The target was a TNase-like domain-containing protein from a viral metagenome.

Target sequence: MSAQVTTTNDELLNANSSVPFFNLKGHTCRAKVVHVYDGDTVHLVFEYLGHLFKWHARIAHVDTPELKTKNLEEKKLGYEVRDKLKELINEKIVDVVCLDFDKYGRVLTEITYNGTRVDKWLIDNGYAKLYEGKTKEKW

Starting binder sequence: SKKKLRDELYRAIVHIGYSIFASLILEYGGNPRLLRLIARAIEAFQDFMSSLIELDEEDEDDEDD

Modelled complex:
């Protein structure tokens, strides 16, 4: 039997405008980290709809220092954080929970490596600040 | 504002793009050559959208016009 591809009339009649547009929310997978761009942005390879794809991913719930900033102290810290994250997870297999896409098309993710949430690891080591999409704290 | 309109445009592009890719994967993903082309298109889309981050960080007068 193939995957469910037939929608019943009852399902359609019960649908309303709160049905979301397409997204990856709720998708969970094992993924390989194939690139660390900065302290909160990585590239992941994971399976979607039966096939492996490469994804630009953002680590949810945190903000890290920017690499492209005129603030030299922030920039220096940003490279340090990127290098520490790279040391931790680059080329590693991780567990991923996908959230929504952000406005730049990155998949928002909760990444766990060796049983530890990476967002928590970043915060606990002073590499990131808590961020839920509001005002970014200064570095 | 220009920033709000820009953000709405980005979200629309993201929604449309990934909806198209999902449809292509479901229809054509069983063909290895077409799947490879779909994967390259997804990567190009993601690269393009990521380049907008730099552009937005350089735009200093979204409210001064």
């Amino acid at each position: 039997m193939s995957a469910q591809v037939t929608t019943t009339n009852d399902e359609l009649l019960n649908a309303n405008s709160s049905v979301p547009f397409f997204n990856l929310k709720g998708h969970t997978c094992r993924a390989k980290v194939v690139h660390v761009y900065d302290g909160d942005t990585v590239h992941l390879v994971f399976e979607y709809l039966g096939h492996l794809f490469k994804w630009h991913a953002r680590i949810a719930h945190v903000d890290t220092p920017e690499l492209k900033t005129k603030n030299l102290e922030e920039k220096k810290l940003g490279y340090e954080v990127r290098d520490k994250l790279k040391e931790l997870i680059n080329e590693k297999i991780v567990d991923v929970v996908c959230l929504d896409f952000d406005k730049y098309g990155r998949v928002l993710t909760e990444i766990t490596y060796n049983g530890t949430r990476v967002d928590k690891w970043l915060i606990d080591n002073g590499y990131a600040k808590l961020y839920e999409g509001k005002t970014k704290e200064k570095w | 504002s220009k920033k709000k309109l820009r953000d709405e445009l980005y979200r629309a592009i993201v929604h449309i793009g990934y909806s198209i890719f999902a449809s292509l994967i479901l229809e054509y993903g069983g063909n290895p050559r077409l799947l490879r082309l779909i994967a390259r298109a997804i990567e190009a889309f993601q690269d393009f959208m990521s380049s907008l981050i730099e552009l937005d960080e350089e735009d200093e007068d979204d409210e001064d016009d």

All structures and binding effects described here were predicted by computer, and none were measured in a lab.

The first mutant combined Y10L, D47E, E54T and D56G. The binder's Y10 had rested on the target's K103 and Y104, while D47 and D56 hydrogen-bonded to target H56 and Y104, respectively, and E54 formed a salt bridge with target K68. The predicted verdict was that binding worsened. L10 and E47 kept their partners, but T54 let go of K68 and G56 only grazed Y104. Those losses may explain the decline, along with glycine's tendency to loosen a helix.

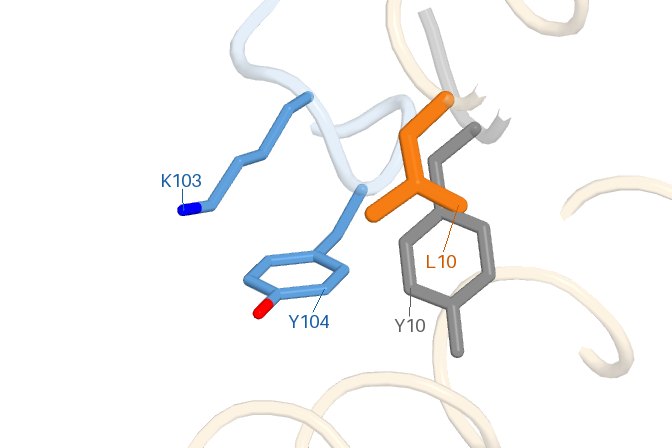
Y10L beside target K103 and Y104, with the old side chain in gray, the new one in orange and target residues in blue. The close-ups each come from a single predicted structure, whose polar contacts are dashed; the discussion ignores those that don't recur across predictions.

Next came K3R, D7L, S19V and E54D. Binder D7 and E54 had formed salt bridges with target K103 and K68, S19 had brushed target F22, and K3 had no regular partner. Per the model, these substitutions probably impaired recognition of the target severely. D54 kept its bridge and V19 settled against F22, whereas L7 touched K103 without balancing its charge. That lost pairing was a plausible cause, though it was not tested alone.

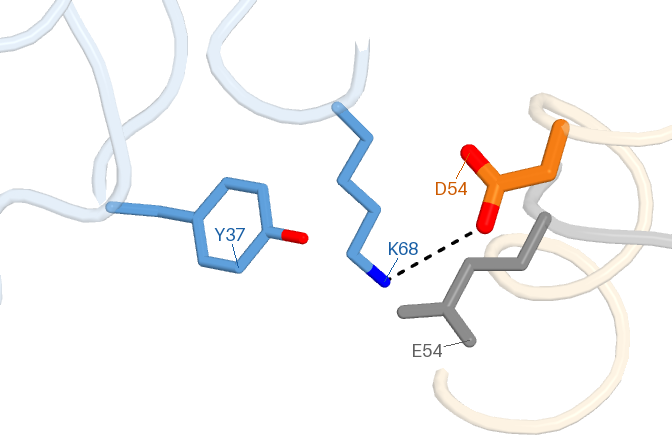
E54D with target Y37 and K68.

I25E, A39D and Q46H changed the middle of the interface. Binder I25 had lain against target L49 and F53, and A39 against F53. Binder Q46 had hydrogen-bonded to the backbone of target K54 and H56 while touching W55. This mutant was predicted to bind far less strongly than the incumbent, the best design so far. No reliable bound arrangement emerged, so its contacts were unknown, but placing acids against a greasy patch was likely costly.

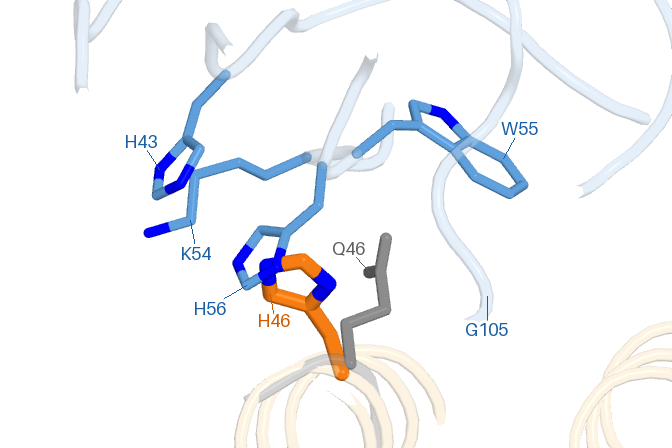
Q46H, overlaid on the earlier design's pose, with target K54, W55, H56 and G105.

Another mutant carried R6F, R11Q and G29A. Both binder arginines had been near target K103, and the backbone of G29, in the loop between the binder's helices, had hydrogen-bonded to target H51. The computed verdict was much worse binding. F6 found no partner, Q11 stayed on K103, and A29 lost the loop's bond. Binder L35 also left target F53, and Q46 lost its bond to target K54. Glycine allows backbone angles that alanine resists, so the turn may have been distorted.

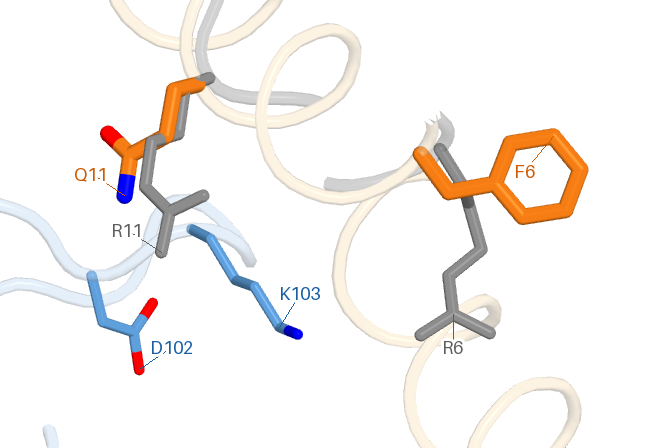
R11Q and R6F near target D102 and K103.

Y10D, I25L and Q46L replaced binder residues that had touched the target at K103 and Y104, at L49 and F53, and along the K54 to H56 strand, respectively. According to the model, recognition probably suffered greatly. D10 kept only K103 and L25 only F53, while L46 shifted to target G105. Leucine's side chain cannot hydrogen-bond to a strand backbone, which may have mattered more than the new contacts that binder H15 made with target D100 and F101.

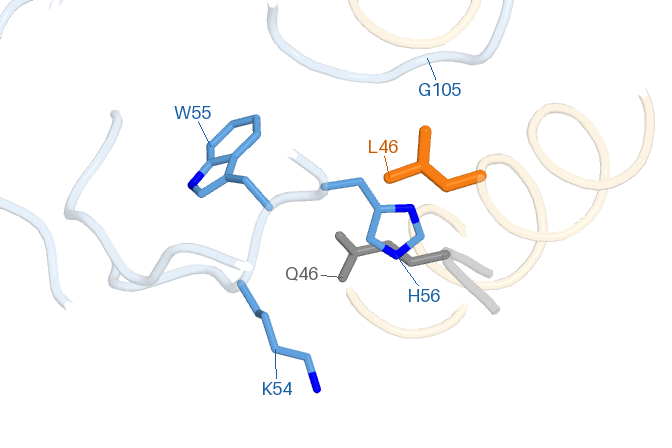
Q46L among target K54, W55, H56 and G105.

A22V, L35E and L52Y followed. Binder A22 had sat against target F22, L35 against target H51 and F53, and L52 against target Y104. The mutant was expected to bind much more weakly than the incumbent. V22 and Y52 kept their neighbors, and E35 hydrogen-bonded to H51 but left F53. Binder Y18 lost target W55, and Q46 lost its bond to target K54. A charge beside the aromatic patch, or extra bulk elsewhere, may have unsettled the fit.

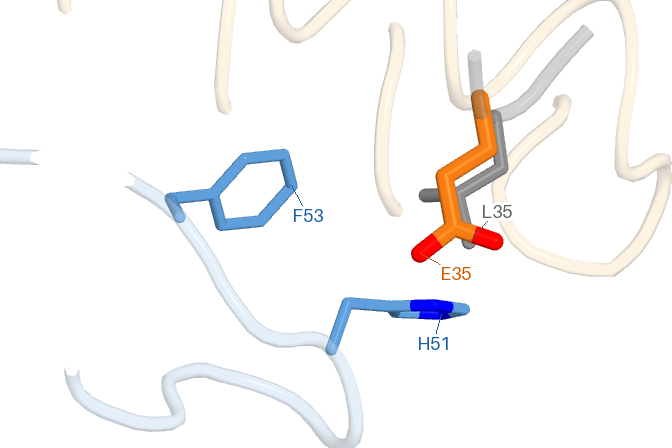
L35E next to target H51 and F53.

I42M, I53K and E54D all fell in the binder's second helix. I42 had touched target F53, I53 had lain on target Y104 and R106, and E54 had paired with target K68. The predicted verdict was improved binding, and this mutant became the incumbent, its substitutions carried forward. M42 reached target W55 as well as F53, suggesting that a longer, flexible side chain filled this aromatic surface better. K53 kept the old neighbors despite sharing R106's charge, and could form a salt bridge with target E66, while D54 stayed against K68. No single substitution could be given the credit.

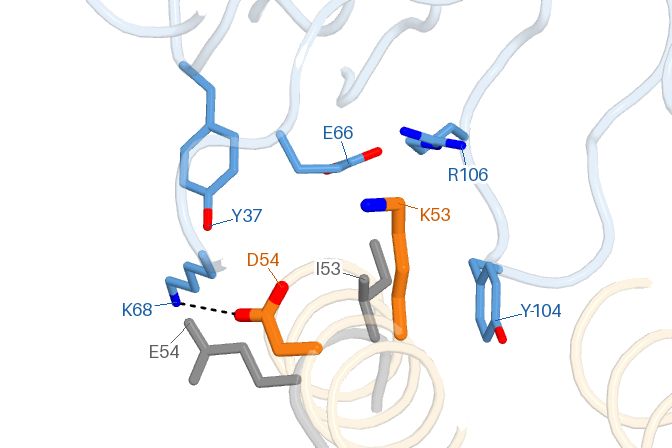
I53K and E54D with target Y37, E66, K68, Y104 and R106.

The next mutant introduced K4E, L26K, P32S and D62A. Binder K4 and P32 had no lasting target contacts, L26 had touched target L49, and D62 had formed a salt bridge with target K70. Per the model, recognition probably remained intact, and the incumbent stayed. K26 still lay against L49, presumably using the hydrocarbon part of its side chain. A62 gave up the bridge, but binder D61 moved against K70, perhaps compensating.

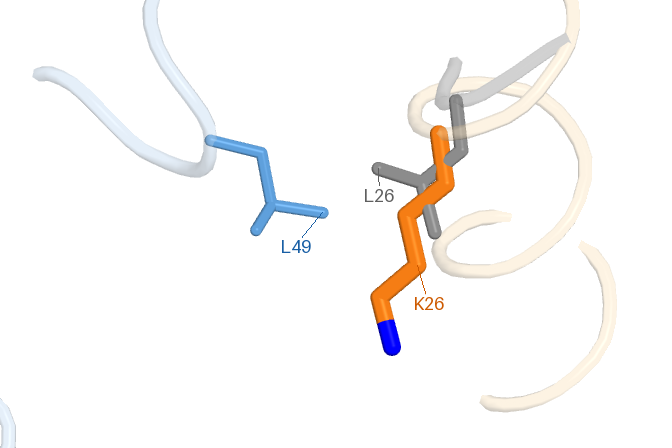
L26K beside target L49.

Y18S, D54W, D56Y and D62Q came together. Binder Y18 had nestled among target F22, W55, F101 and G105, hydrogen-bonding to the G105 backbone. The three aspartates had engaged target K68, Y104 and K70, respectively. Modelled binding was far weaker than the incumbent's. S18 lost W55 and G105, and Q62 lost K70, although W54 stayed on K68 and Y56 touched Y104 and bonded to target K103. Serine probably left a hollow where tyrosine had supplied both a ring and a well-placed hydroxyl.

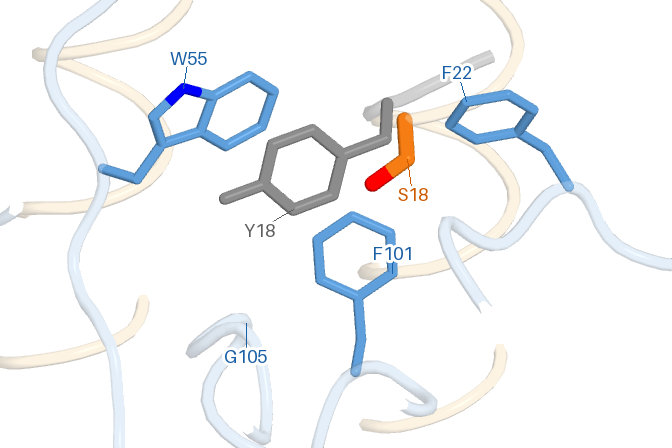
Y18S among target F22, W55, F101 and G105.

Then came V14E, H15F, A39G and D61A. Binder V14 had fitted against target F101 and G105, and A39 against target F53. H15 had only skimmed target F22, as D61 had target K68 and T69. The computed verdict was that binding worsened sharply. E14 lost G105 and G39 scarcely reached F53, while F15 gained target F21 and A61 grazed target K70. Putting a charge against a phenylalanine and stripping a methyl group from the helix were both plausible costs.

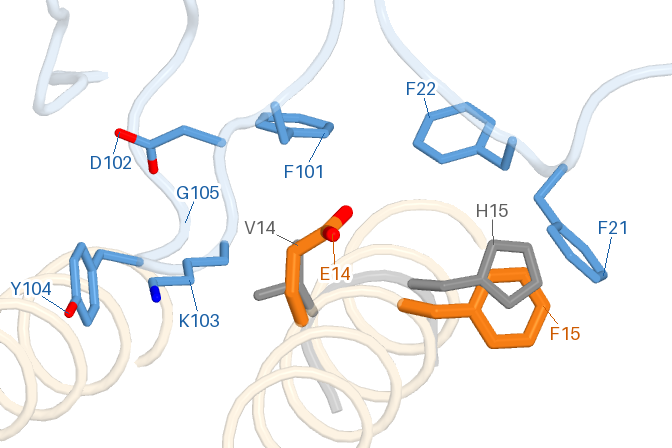
V14E and H15F with target F21, F22 and F101 through G105.

H15R, G17A, A22H and E57R were tried next. Binder H15 and G17 had little or no target contact, A22 had touched target F22, and E57 had paired with target K136 while sitting near the like-charged target E66. Per the model, this set probably enhanced recognition, and it was carried forward in the new incumbent. H22 kept F22, reached target L49 and hydrogen-bonded to target Y48. R57 formed a salt bridge with E66, at the price of a like charge near K136. Either change could have helped. R15 and A17 had no steady partners, though alanine may have stabilized the helix.

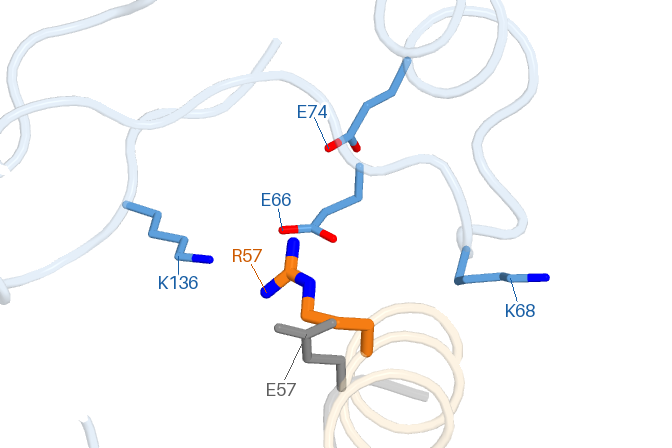
E57R with target E66, K68, E74 and K136.

Another mutant combined Q46E, M49L, K53F and R57I. Binder Q46 had bonded to the target's strand backbone, M49 and K53 had touched target Y104, and K53 and R57 had both paired with target E66. It was predicted to bind much less strongly than the incumbent, and the model could not place it reliably. Unlike glutamine, charged glutamate cannot donate a side-chain hydrogen bond, and neither phenylalanine nor isoleucine can balance E66. Both were possible explanations, with no contacts to confirm them.

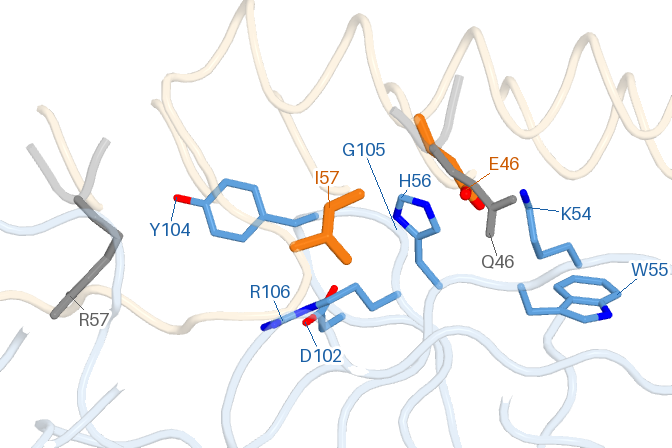
R57I and Q46E, overlaid on the earlier design's pose, with target K54, W55, H56, Y104 and R106.

M42A, L52M, D54N and D56V followed. Binder M42 had spanned target F53 and W55, and D54 had touched target K68 and hydrogen-bonded to target Y37. L52 had brushed target Y104, to which D56 was hydrogen-bonded. The predicted verdict was a large loss of binding. N54 preserved its contacts, but A42 and M52 had no steady ones, and V56 hardly reached Y104. The likeliest causes were the gap left over the aromatic pair and the missing bond to Y104.

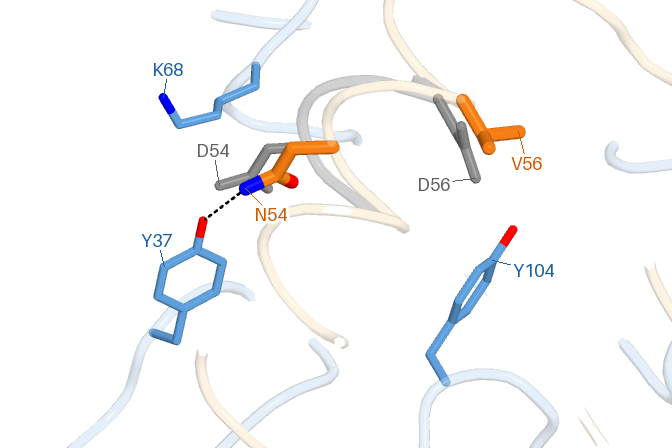
D54N and D56V with target Y37, K68 and Y104.

The next substitutions were L35I, R36E and D61E. Binder L35 had touched target H51 and F53, R36 had no regular partner, and D61 had hydrogen-bonded to target T69 and the K70 backbone. The model suggested that recognition was probably unchanged, so the incumbent remained. I35 and E61 preserved those interactions, with E61 also resting on K70. The charge reversal at binder position 36 was presumably tolerated because it lay outside the interface.

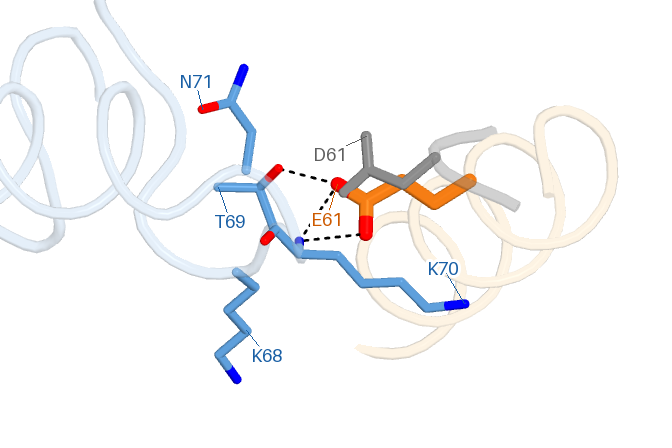
D61E beside target K68, T69, K70 and N71.

D61E appeared again with R15Q, H22D and E27K. Binder D61 had held the target's T69 and K70 loop, H22 had contacted target F22, Y48 and L49, and R15 and E27 had been unengaged. This mutant was expected to bind about as strongly as the incumbent and was not kept. D22 lost L49 but retained F22 and the hydrogen bond to Y48. Q15 picked up target F21 and F22, and E61 held the loop. Histidine thus seemed replaceable at binder position 22, unless the other changes masked a loss.

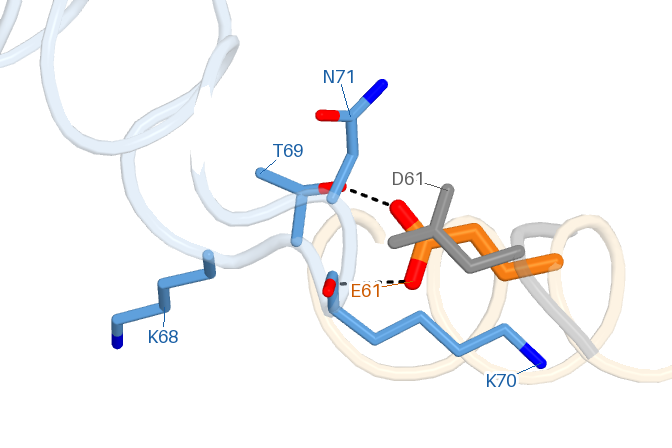
D61E and the target stretch from K68 to N71.

L35I was then combined with S50P, L52E and D62N. Binder L35 had rested on target H51 and F53, and D62 had paired with target K70. S50 had lightly touched target Y37 and H56, as L52 had target Y104. The computed verdict was far worse binding. E52 gained salt bridges with target R58, R106 and K136, but also approached the target's acidic D40, D63 and E66. I35 lost F53, N62 lost K70, and P50 merely grazed Y104. Proline may have bent the helix, which would fit binder K53 slipping off Y104.

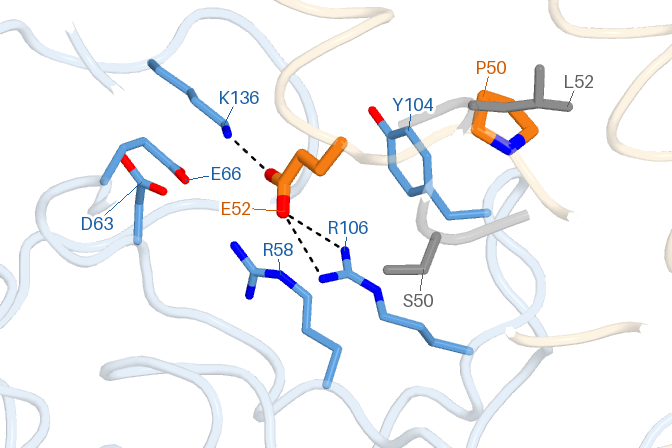
L52E and S50P, with the old binder overlaid on the new pose, near target R58, D63, E66, Y104, R106 and K136.

A12E joined L35I and D61E in another mutant. Binder A12 had no stable contact, L35 had touched target H51 and F53, and D61 had bonded to target T69 and K70. Per the model, these changes probably left recognition intact, and the incumbent stood. E12 only skimmed target F21, and E61 kept the loop bonds. I35 lost F53 without evident cost, so losing that contact was unlikely to explain the earlier declines by itself.

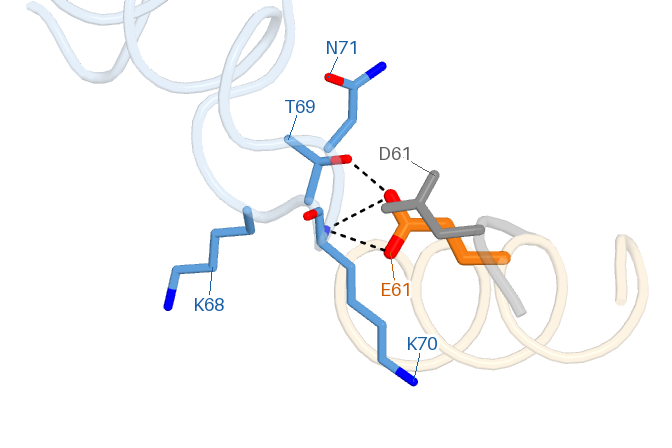
D61E near target K68, T69, K70 and N71.

E43Q, Q46W and K53Q altered the binder's second helix. E43 had formed a salt bridge with target K54, Q46 had bonded to the backbone of target K54 and H56, and K53 had paired with target E66 while touching Y104 and R106. Predicted binding was weaker than the incumbent's. Q43 bonded to H56 instead, and Q53 kept only Y104. W46 covered the strand but moved its hydrogen bond to the backbone of target G105. The new contacts apparently did not repay the lost salt bridges and strand bonds.

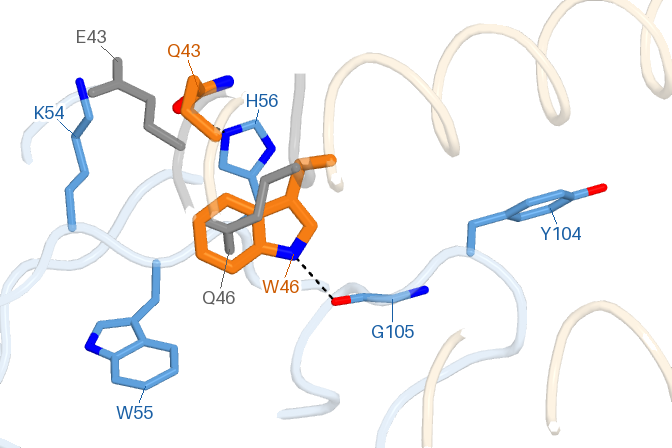
Q46W and E43Q with target K54, W55, H56, Y104 and G105.

The best design overall carried I42M, I53K and E54D together with H15R, G17A, A22H and E57R. It was predicted to bind better than the starting design, with a confidently modelled interface.

Final binder sequence: SKKKLRDELYRAIVRIAYSIFHSLILEYGGNPRLLRLIARAMEAFQDFMSSLKDLDREDEDDEDD

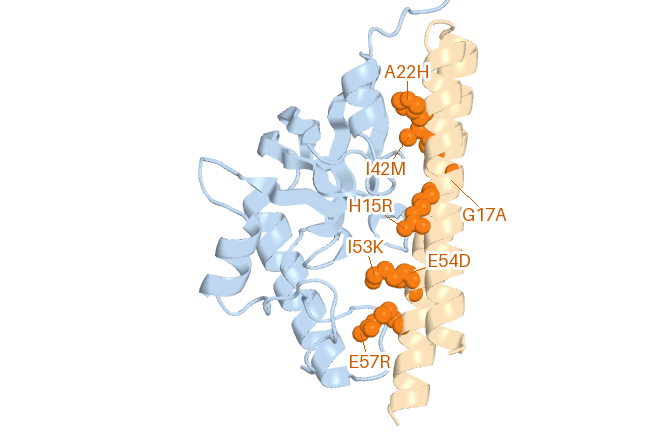
The final complex, with the target in pale blue, the binder in pale orange and side chains that differ from the start as orange spheres.

Because substitutions always came in groups, the lessons for single positions were inferences. The predictions favored a largely nonpolar binder face over the target's F22, F53, W55 and F101, built from a large aromatic at Y18, small side chains at V14 and A39, aliphatic ones at I25 and position 35, and the longer reach of M42. Around it, they favored hydrogen bonds from binder Q46 to the target's strand backbone, from the G29 turn to target H51, from a polar residue at position 22 to target Y48, and from D56 to target Y104.

The preferred charges were complementary, with acids at binder positions 7, 43 and 54 facing target K103, K54 and K68, and bases at 53 and 57 facing target E66. Binder positions 12, 26, 36 and 61 tolerated some change. The predictions argued against mutants that put acids at binder positions 14, 25, 35 or 39, shrank Y10, Y18 or M42, replaced G29, Q46 or D56, or introduced proline or glycine into the second helix.